# Mutations in a minibinder designed against a Perkinsus olseni phosphohistidine phosphatase

The target is the 14 kDa phosphohistidine phosphatase of Perkinsus olseni, and the sequence used may cover only one domain. The binding site consists mostly of β-strands, with a few loop residues. The binder is an 85-residue miniprotein.

Target sequence: MSSYRATEGPTTNASDQAAAAAIRERSAASGAATNAEGEGSLLNKVASEAYRTMPGVEFDGGAFDWNSDNTFKYVLMEADDPDDGGKCRHLVRGLTWAEYHQESAAPTIDELEAAGLRWRILGGGRIKYNAERKSLHIYGHRQ

Starting binder: DDNDPENILTKSFAIKAEDKDGNKVTIYVDIEYRKISGKYSVIIENVPKELIPRMIQVVLSIFALPKITQASLDLLERKLREVVN

At the outset, the binder's third strand pairs through its backbone with the target strand running from Lys134 to Arg142. The binder's first helix lies alongside, against target residues including Phe59, Trp66, Tyr74 and Ile138.

All structures and changes in binding described here are computed predictions rather than measurements. Each round mutates the reference, meaning the best design so far, and is compared with it. Mutations carry forward only when the reference is replaced.

## Round 1: S37T and K39E

With S37T and K39E, the modelled interaction is essentially unchanged. Binder loop position 37 grazes target His141 and Arg142, and strand position 39 grazes target Gly140 and His141, both before and after. The pose shifts and the binder picks up packing against target Tyr4, without evident benefit.

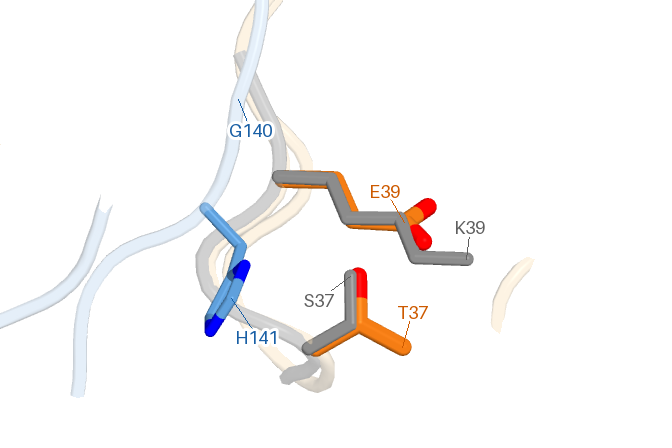
S37T and K39E near target Gly140 and His141, with old side chains in gray, new ones in orange and target residues in blue. Here and below, any dashes link polar atoms that lie close in one sampled model; the text goes by what most predictions agree on, which may be fewer bonds.

## Round 2: K67E

K67E makes no appreciable difference to the modelled interaction. A glutamate in this binder loop could in principle pair with target Arg142, but it only brushes that residue, as the lysine does, despite a shift in pose.

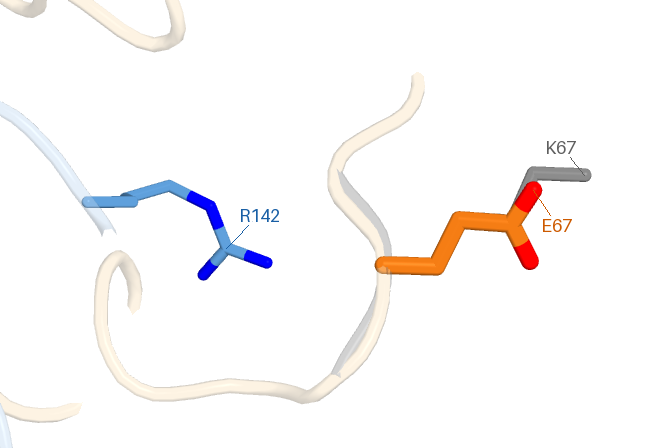
K67E beside target Arg142.

## Round 3: Y40N and I44Y

The modelled interaction gets weaker with Y40N and I44Y. In the reference, binder Tyr40 and Ile44 make backbone hydrogen bonds to target Gly140 and Leu136, and Tyr40 also hydrogen-bonds to target Tyr74. The mutant adopts a different pose, in which Asn40 has no stable contact and Tyr44 lies against target His101. Lost strand pairing probably explains the decline, though either mutation could be responsible.

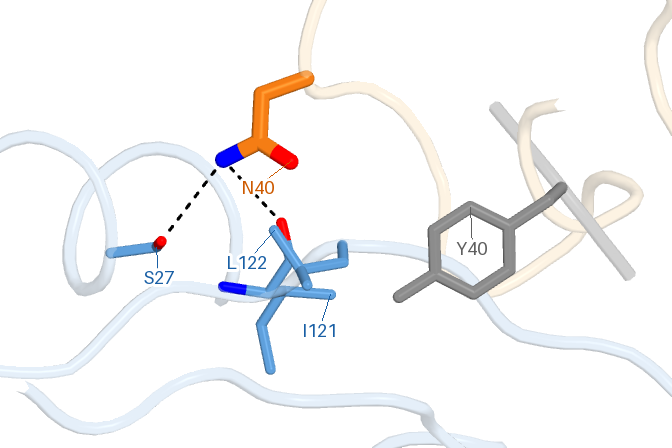
Y40N with target Ser27, Ile121 and Leu122.

## Round 4: E45L and I56L

E45L and I56L leave the modelled interaction about as strong as before. Binder strand position 45 trades a salt bridge with target Arg133 for packing on Ser135. In the helix, Leu56 keeps the isoleucine's contacts with target Phe59, Trp66, Ile127 and Leu136, and adds Ile138 as the pose shifts. This hydrophobic patch appears to accept either isomer.

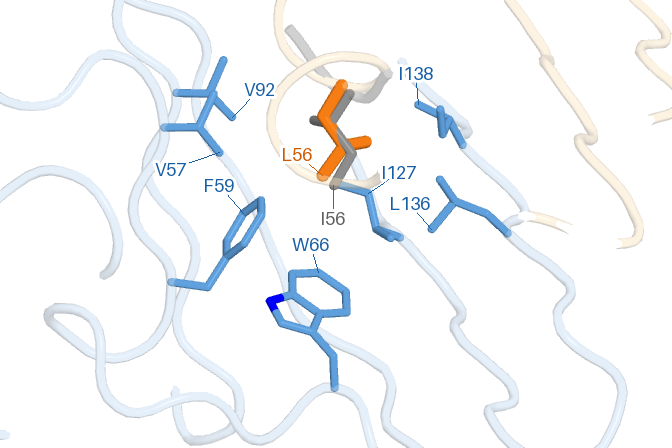
I56L among target Phe59, Trp66, Ile127, Leu136 and Ile138.

## Round 5: E45Y and P66E

Combining E45Y with P66E has little effect on the modelled interaction. Binder Tyr45 rests on target Ser135 in a shifted pose, and the Arg133 salt bridge is again lost. Binder loop position 66 hydrogen-bonds to target Arg142 through its backbone, which glutamate does as readily as proline.

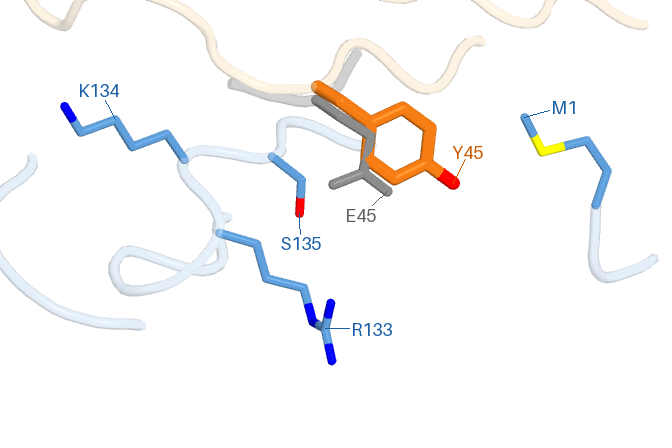
E45Y near target Arg133, Lys134 and Ser135.

## Round 6: I52R

The modelled interaction holds steady with I52R. In the binder helix, arginine keeps the isoleucine's packing on target Trp66, Tyr129 and Leu136, presumably through its aliphatic stem, and adds a hydrogen bond to Tyr129. Losses elsewhere, including the bond from binder Lys49 to target Asn67, may offset that addition.

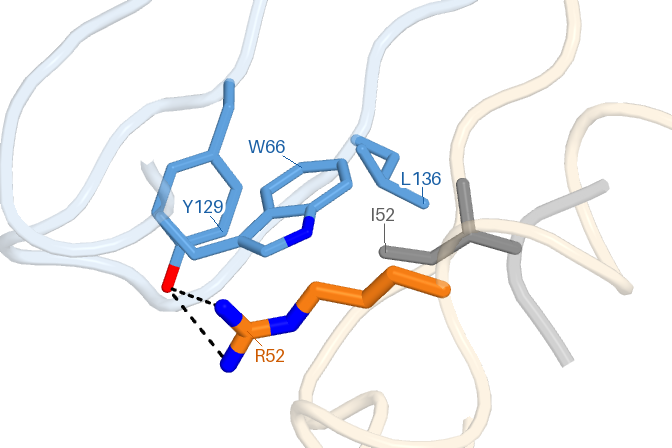
I52R against target Trp66, Tyr129 and Leu136.

## Round 7: K49F

K49F neither strengthens nor weakens the modelled interaction appreciably. Lys49, early in the binder helix, lies on target Trp66 and hydrogen-bonds to Asn67. Phenylalanine retains the packing but cannot make the bond, and placing a ring beside the tryptophan brings no net advantage.

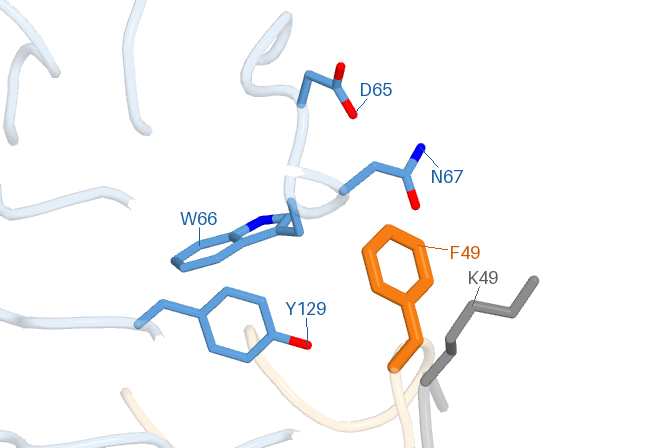
K49F near target Trp66 and Asn67.

## Round 8: E45Q

After E45Q, the modelled interaction is much the same. The neutral glutamine only skims target Lys134 and Ser135. The salt bridge to target Arg133 disappears, as does binder Asn46's backbone bond to that residue, suggesting that neither contributes much.

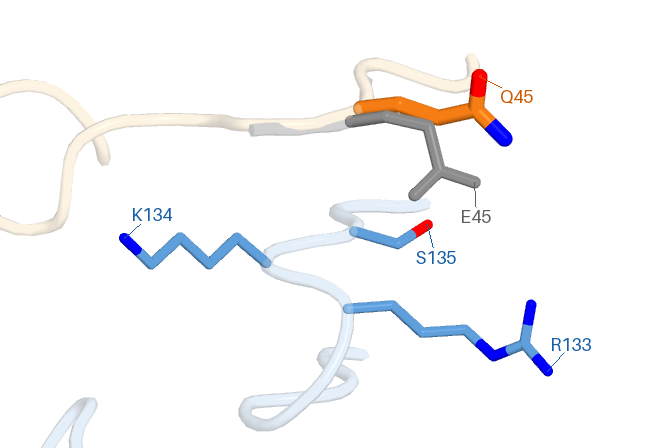
E45Q beside target Arg133, Lys134 and Ser135.

## Round 9: K49E and P66K

K49E and P66K produce no clear change in the modelled interaction. Binder Glu49 still packs on target Trp66 but lacks the bond to Asn67, while binder Lys66 preserves the backbone bond to target Arg142. Both positions seem to tolerate either charge.

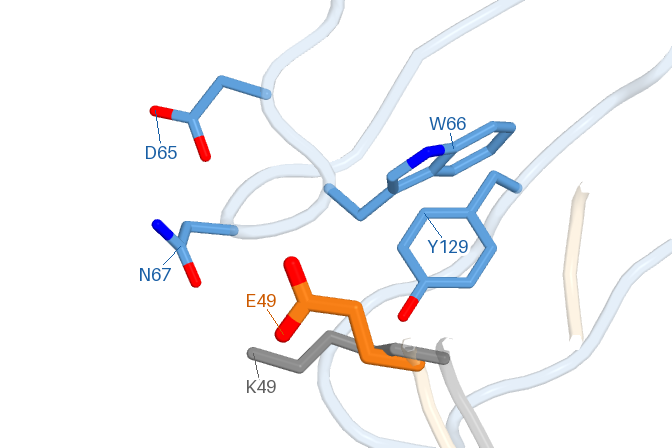
K49E near target Trp66 and Asn67.

## Round 10: I44M and K49E

With I44M and K49E, the modelled interaction stays level with the reference. Binder Met44 maintains the strand's backbone bond to target Leu136, which requires no particular side chain. Binder Glu49 now makes only glancing contact with target Trp66 and Asn67, further evidence that position 49 matters little.

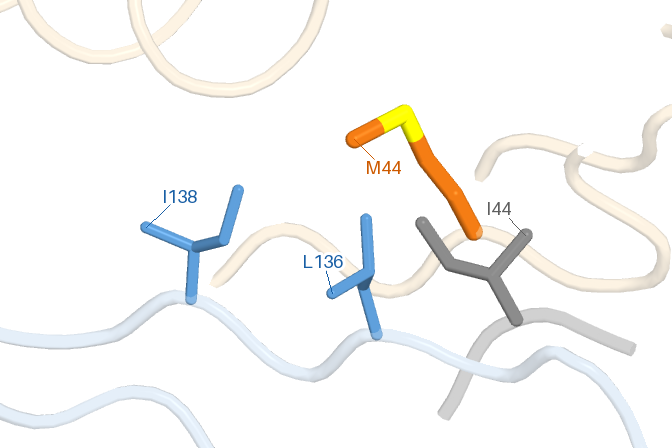
I44M beside target Leu136 and Ile138.

## Round 11: Y40L and N46E

Y40L and N46E make the modelled interaction stronger, and this design becomes the reference. Binder Leu40 keeps the backbone bond to target Gly140 but gives up the tyrosine's hydrogen bond to Tyr74 and its packing along Tyr139 to His141. In the binder loop, Glu46 retains a backbone bond to target Lys134, though not to Arg133.

The pose shifts, and binder Phe63 now packs on target Tyr74 and His141. The smaller leucine may let the helix settle against this surface, although the paired mutations prevent a firm attribution.

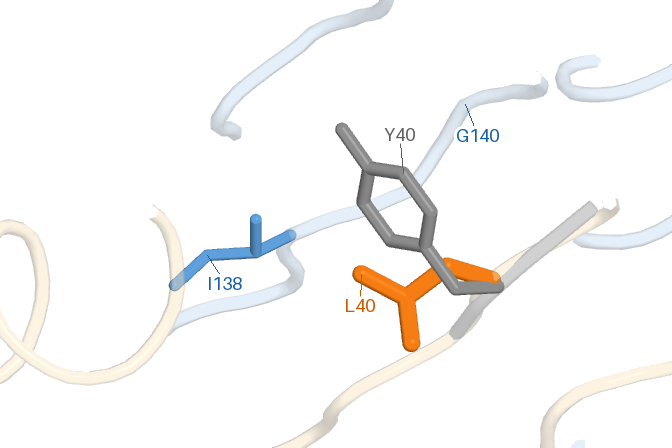
Y40L near target Ile138 and Gly140.

## Round 12: Y28D and E46N

The modelled interaction barely changes with Y28D and E46N. Position 28, on the binder's second strand, has no lasting target contact with either side chain. Binder Asn46 makes the same backbone bond to target Lys134 as the glutamate. Restoring it at no apparent cost points to Leu40 as the likelier source of the preceding gain.

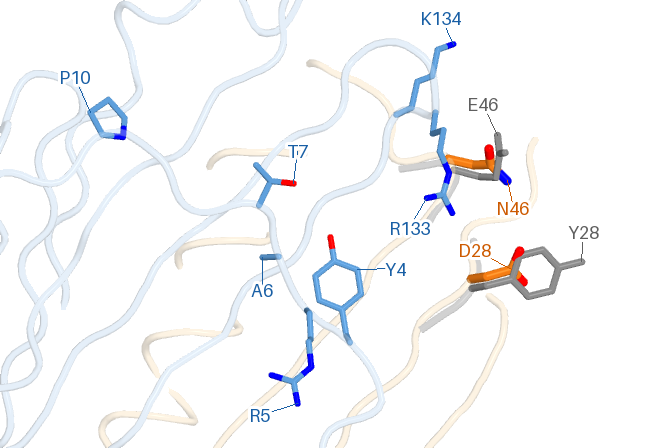
E46N and Y28D, with target Tyr4, Thr7, Arg133 and Lys134 among the residues drawn.

## Round 13: S61M

S61M leaves the strength of the modelled interaction about where it was. Methionine reaches from the binder helix to pack on target Val57, which serine scarcely touches. The pose shifts and binder Glu45 regains its salt bridge to target Arg133, yet these additions yield no clear benefit.

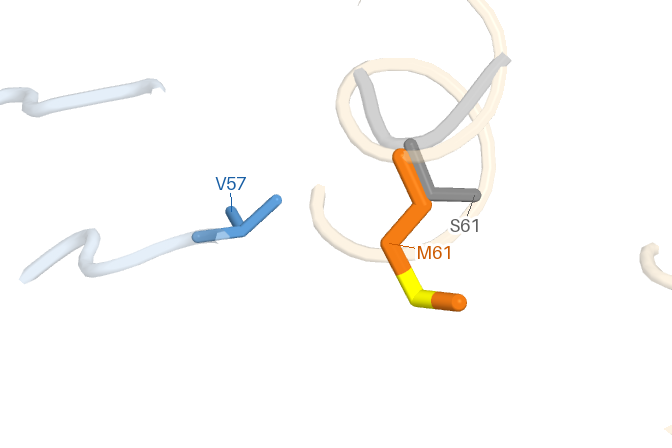
S61M beside target Val57.

## Round 14: N23D and E45R

No real change in the modelled interaction follows N23D and E45R. Position 23, on the binder's second strand, makes no persistent target contact before or after. Binder Arg45 only brushes target Lys134 and Ser135, much as the glutamate does in this reference, so even charge reversal appears tolerated.

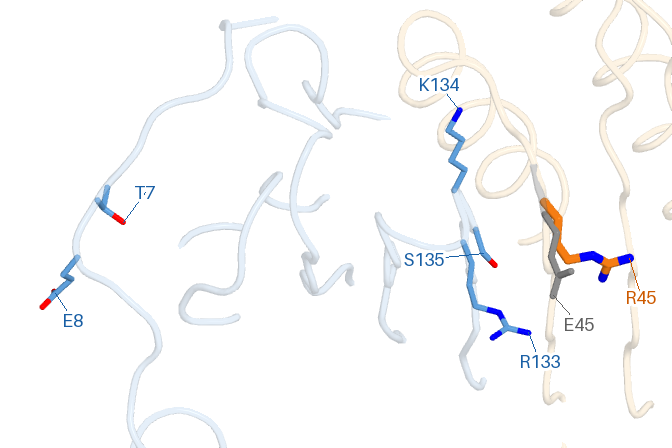
E45R near target Arg133, Lys134 and Ser135.

## Round 15: K39S and V47M

The modelled interaction gets stronger with K39S and V47M, and both pass into the new reference. Binder Ser39, like the lysine, grazes target Gly140 and His141. Met47, in the loop before the helix, keeps the valine's backbone bond to target Lys134 and its packing on Leu136.

The pose shifts and binder Glu45's salt bridge returns, but that also happens in rounds 12 and 13 without a gain. The contacts do not explain this result, and neither mutation can be credited alone.

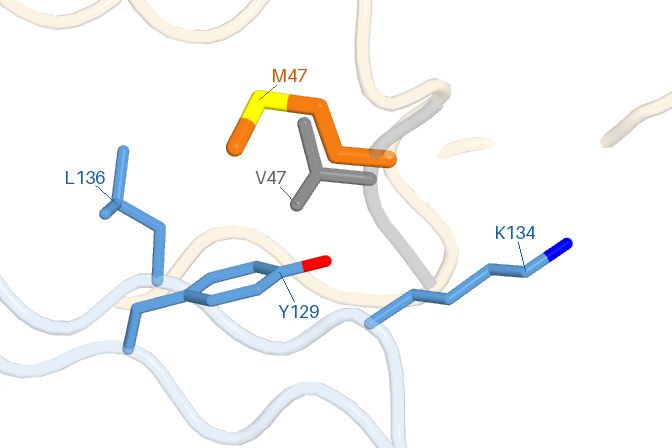
V47M near target Tyr129, Lys134 and Leu136.

## Round 16: F63Y

F63Y strengthens the modelled interaction, and the mutant takes over as the reference. At the end of the binder helix, Phe63 lies against target Gly140, His141 and Arg142. Tyrosine keeps this packing, extends it to target Tyr74, Leu76, Leu122 and Gly123, and hydrogen-bonds to Tyr74 and the His141 backbone. The added hydroxyl probably anchors the ring in a pocket that offers both nonpolar surface and polar partners.

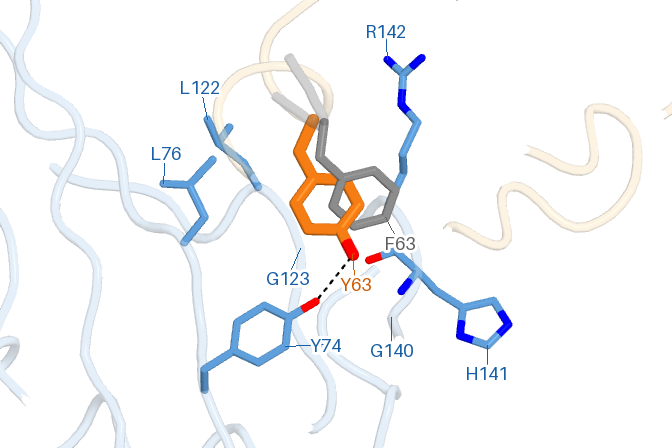
F63Y among target Tyr74, Leu76, Leu122, Gly123, Gly140, His141 and Arg142.

## Round 17: I43L and L60A

With I43L and L60A, the modelled interaction becomes much weaker. On the binder strand, Leu43 packs on target His137 just as isoleucine does. In the helix, Leu60 covers target Tyr74, Leu76 and Val92, whereas alanine reaches only Leu76. Binder Tyr63 also loses its packing and hydrogen bond with target Tyr74. Removing hydrophobic bulk at position 60 is the more plausible cause, although it is not tested alone.

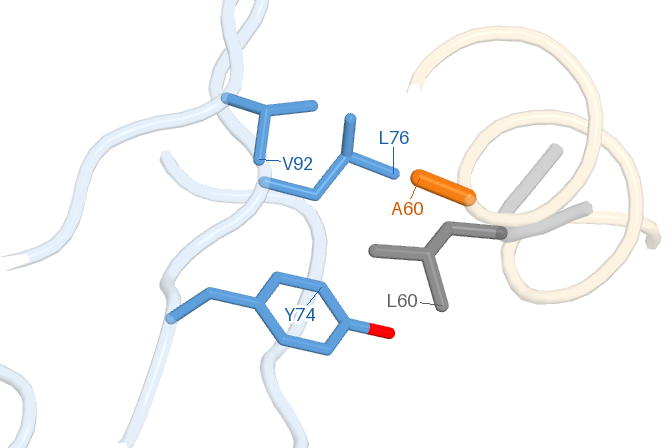
L60A facing target Tyr74, Leu76 and Val92.

## Round 18: L40Y

L40Y weakens the modelled interaction sharply. The restored binder Tyr40 keeps the backbone bond to target Gly140, hydrogen-bonds to Tyr74 and packs along Tyr139 to His141, as in the starting design. However, the pose shifts and binder Tyr63 loses its hold on target Tyr74 and Leu76. The two binder tyrosines appear to compete for the same region, so enriching the contacts of one strips those of the other.

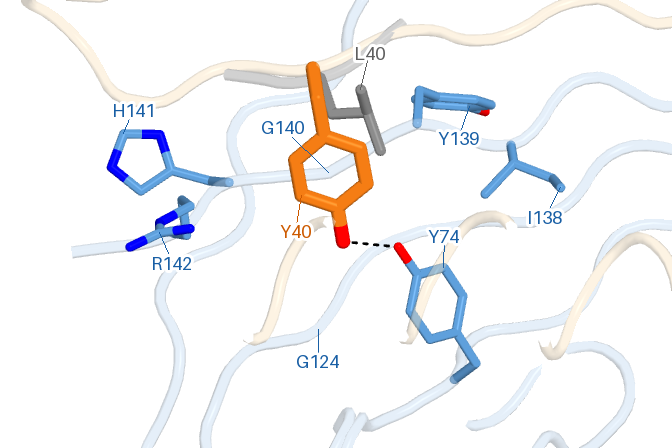
L40Y near target Tyr74, Tyr139, Gly140 and His141.

## Round 19: Y63K

Y63K gives a weaker modelled interaction. Binder Lys63 still hydrogen-bonds to target Tyr74 and the His141 backbone, and adds a bond to the Gly124 backbone. Of the tyrosine's broad packing, however, only the contact with Arg142 survives, and binder Leu60 loses target Leu76. Hydrogen bonds alone seem unable to replace a ring that fills the pocket.

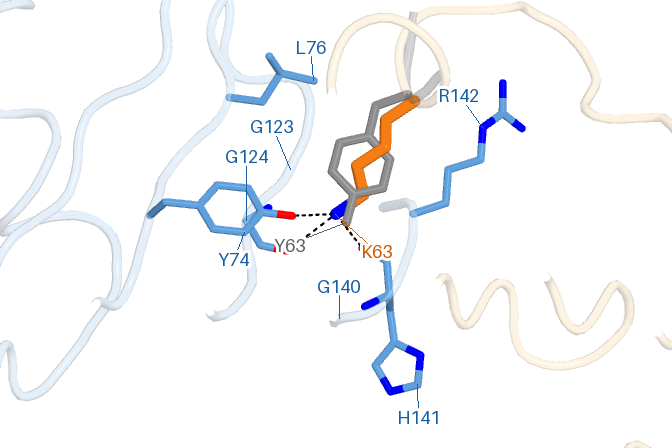
Y63K near target Tyr74, Gly124, His141 and Arg142.

## The final design

The best design is the reference from round 16, carrying K39S, Y40L, N46E, V47M and F63Y. Its interface is predicted with confidence, and its modelled interaction is far stronger than that of the starting binder.

Final binder: DDNDPENILTKSFAIKAEDKDGNKVTIYVDIEYRKISGSLSVIIEEMPKELIPRMIQVVLSIYALPKITQASLDLLERKLREVVN

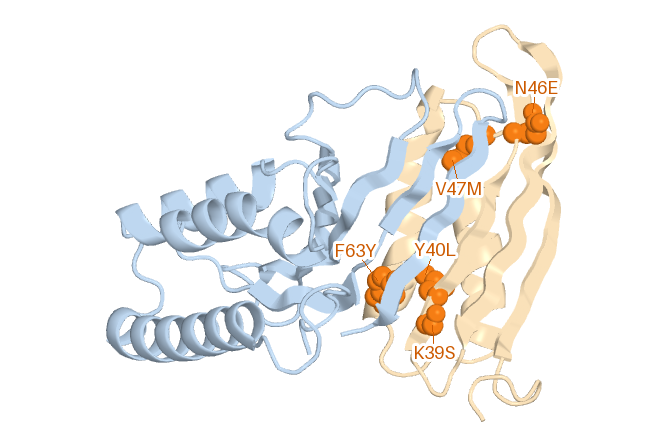
The final complex, with the target in pale blue, the binder in pale orange and side chains that differ from the start as orange spheres.

## What the predictions favor against this target

The predictions favor a binder that extends the target's sheet and lays a hydrophobic helix face beside it. Binder positions 38, 40, 42, 44, 46 and 47 pair through their backbones with the target stretch from Arg133 to Arg142. The one variant that loses this pairing, combining Asn40 with Tyr44, is predicted to bind more weakly.

The clearest side-chain preferences center on target Tyr74. Binder position 63 favors tyrosine, which combines ring packing with hydrogen bonding, over phenylalanine or lysine. Position 40 favors leucine, probably because it leaves room for that ring, and a second tyrosine there is best avoided. Position 60 appears to need a large aliphatic side chain over target Tyr74, Leu76 and Val92, making alanine a poor choice.

Along the helix, isoleucine or leucine at binder position 56 covers the patch around target Phe59 and Trp66, while isoleucine or arginine serves at 52. Ser39 and Met47 are supported only as a pair. Binder positions 45, 49, 66 and 67 accept varied chemistry, including either charge, with little predicted effect. The models therefore favor preserving the strand pairing and the fit around target Tyr74 over adding charges or contacts at the rim.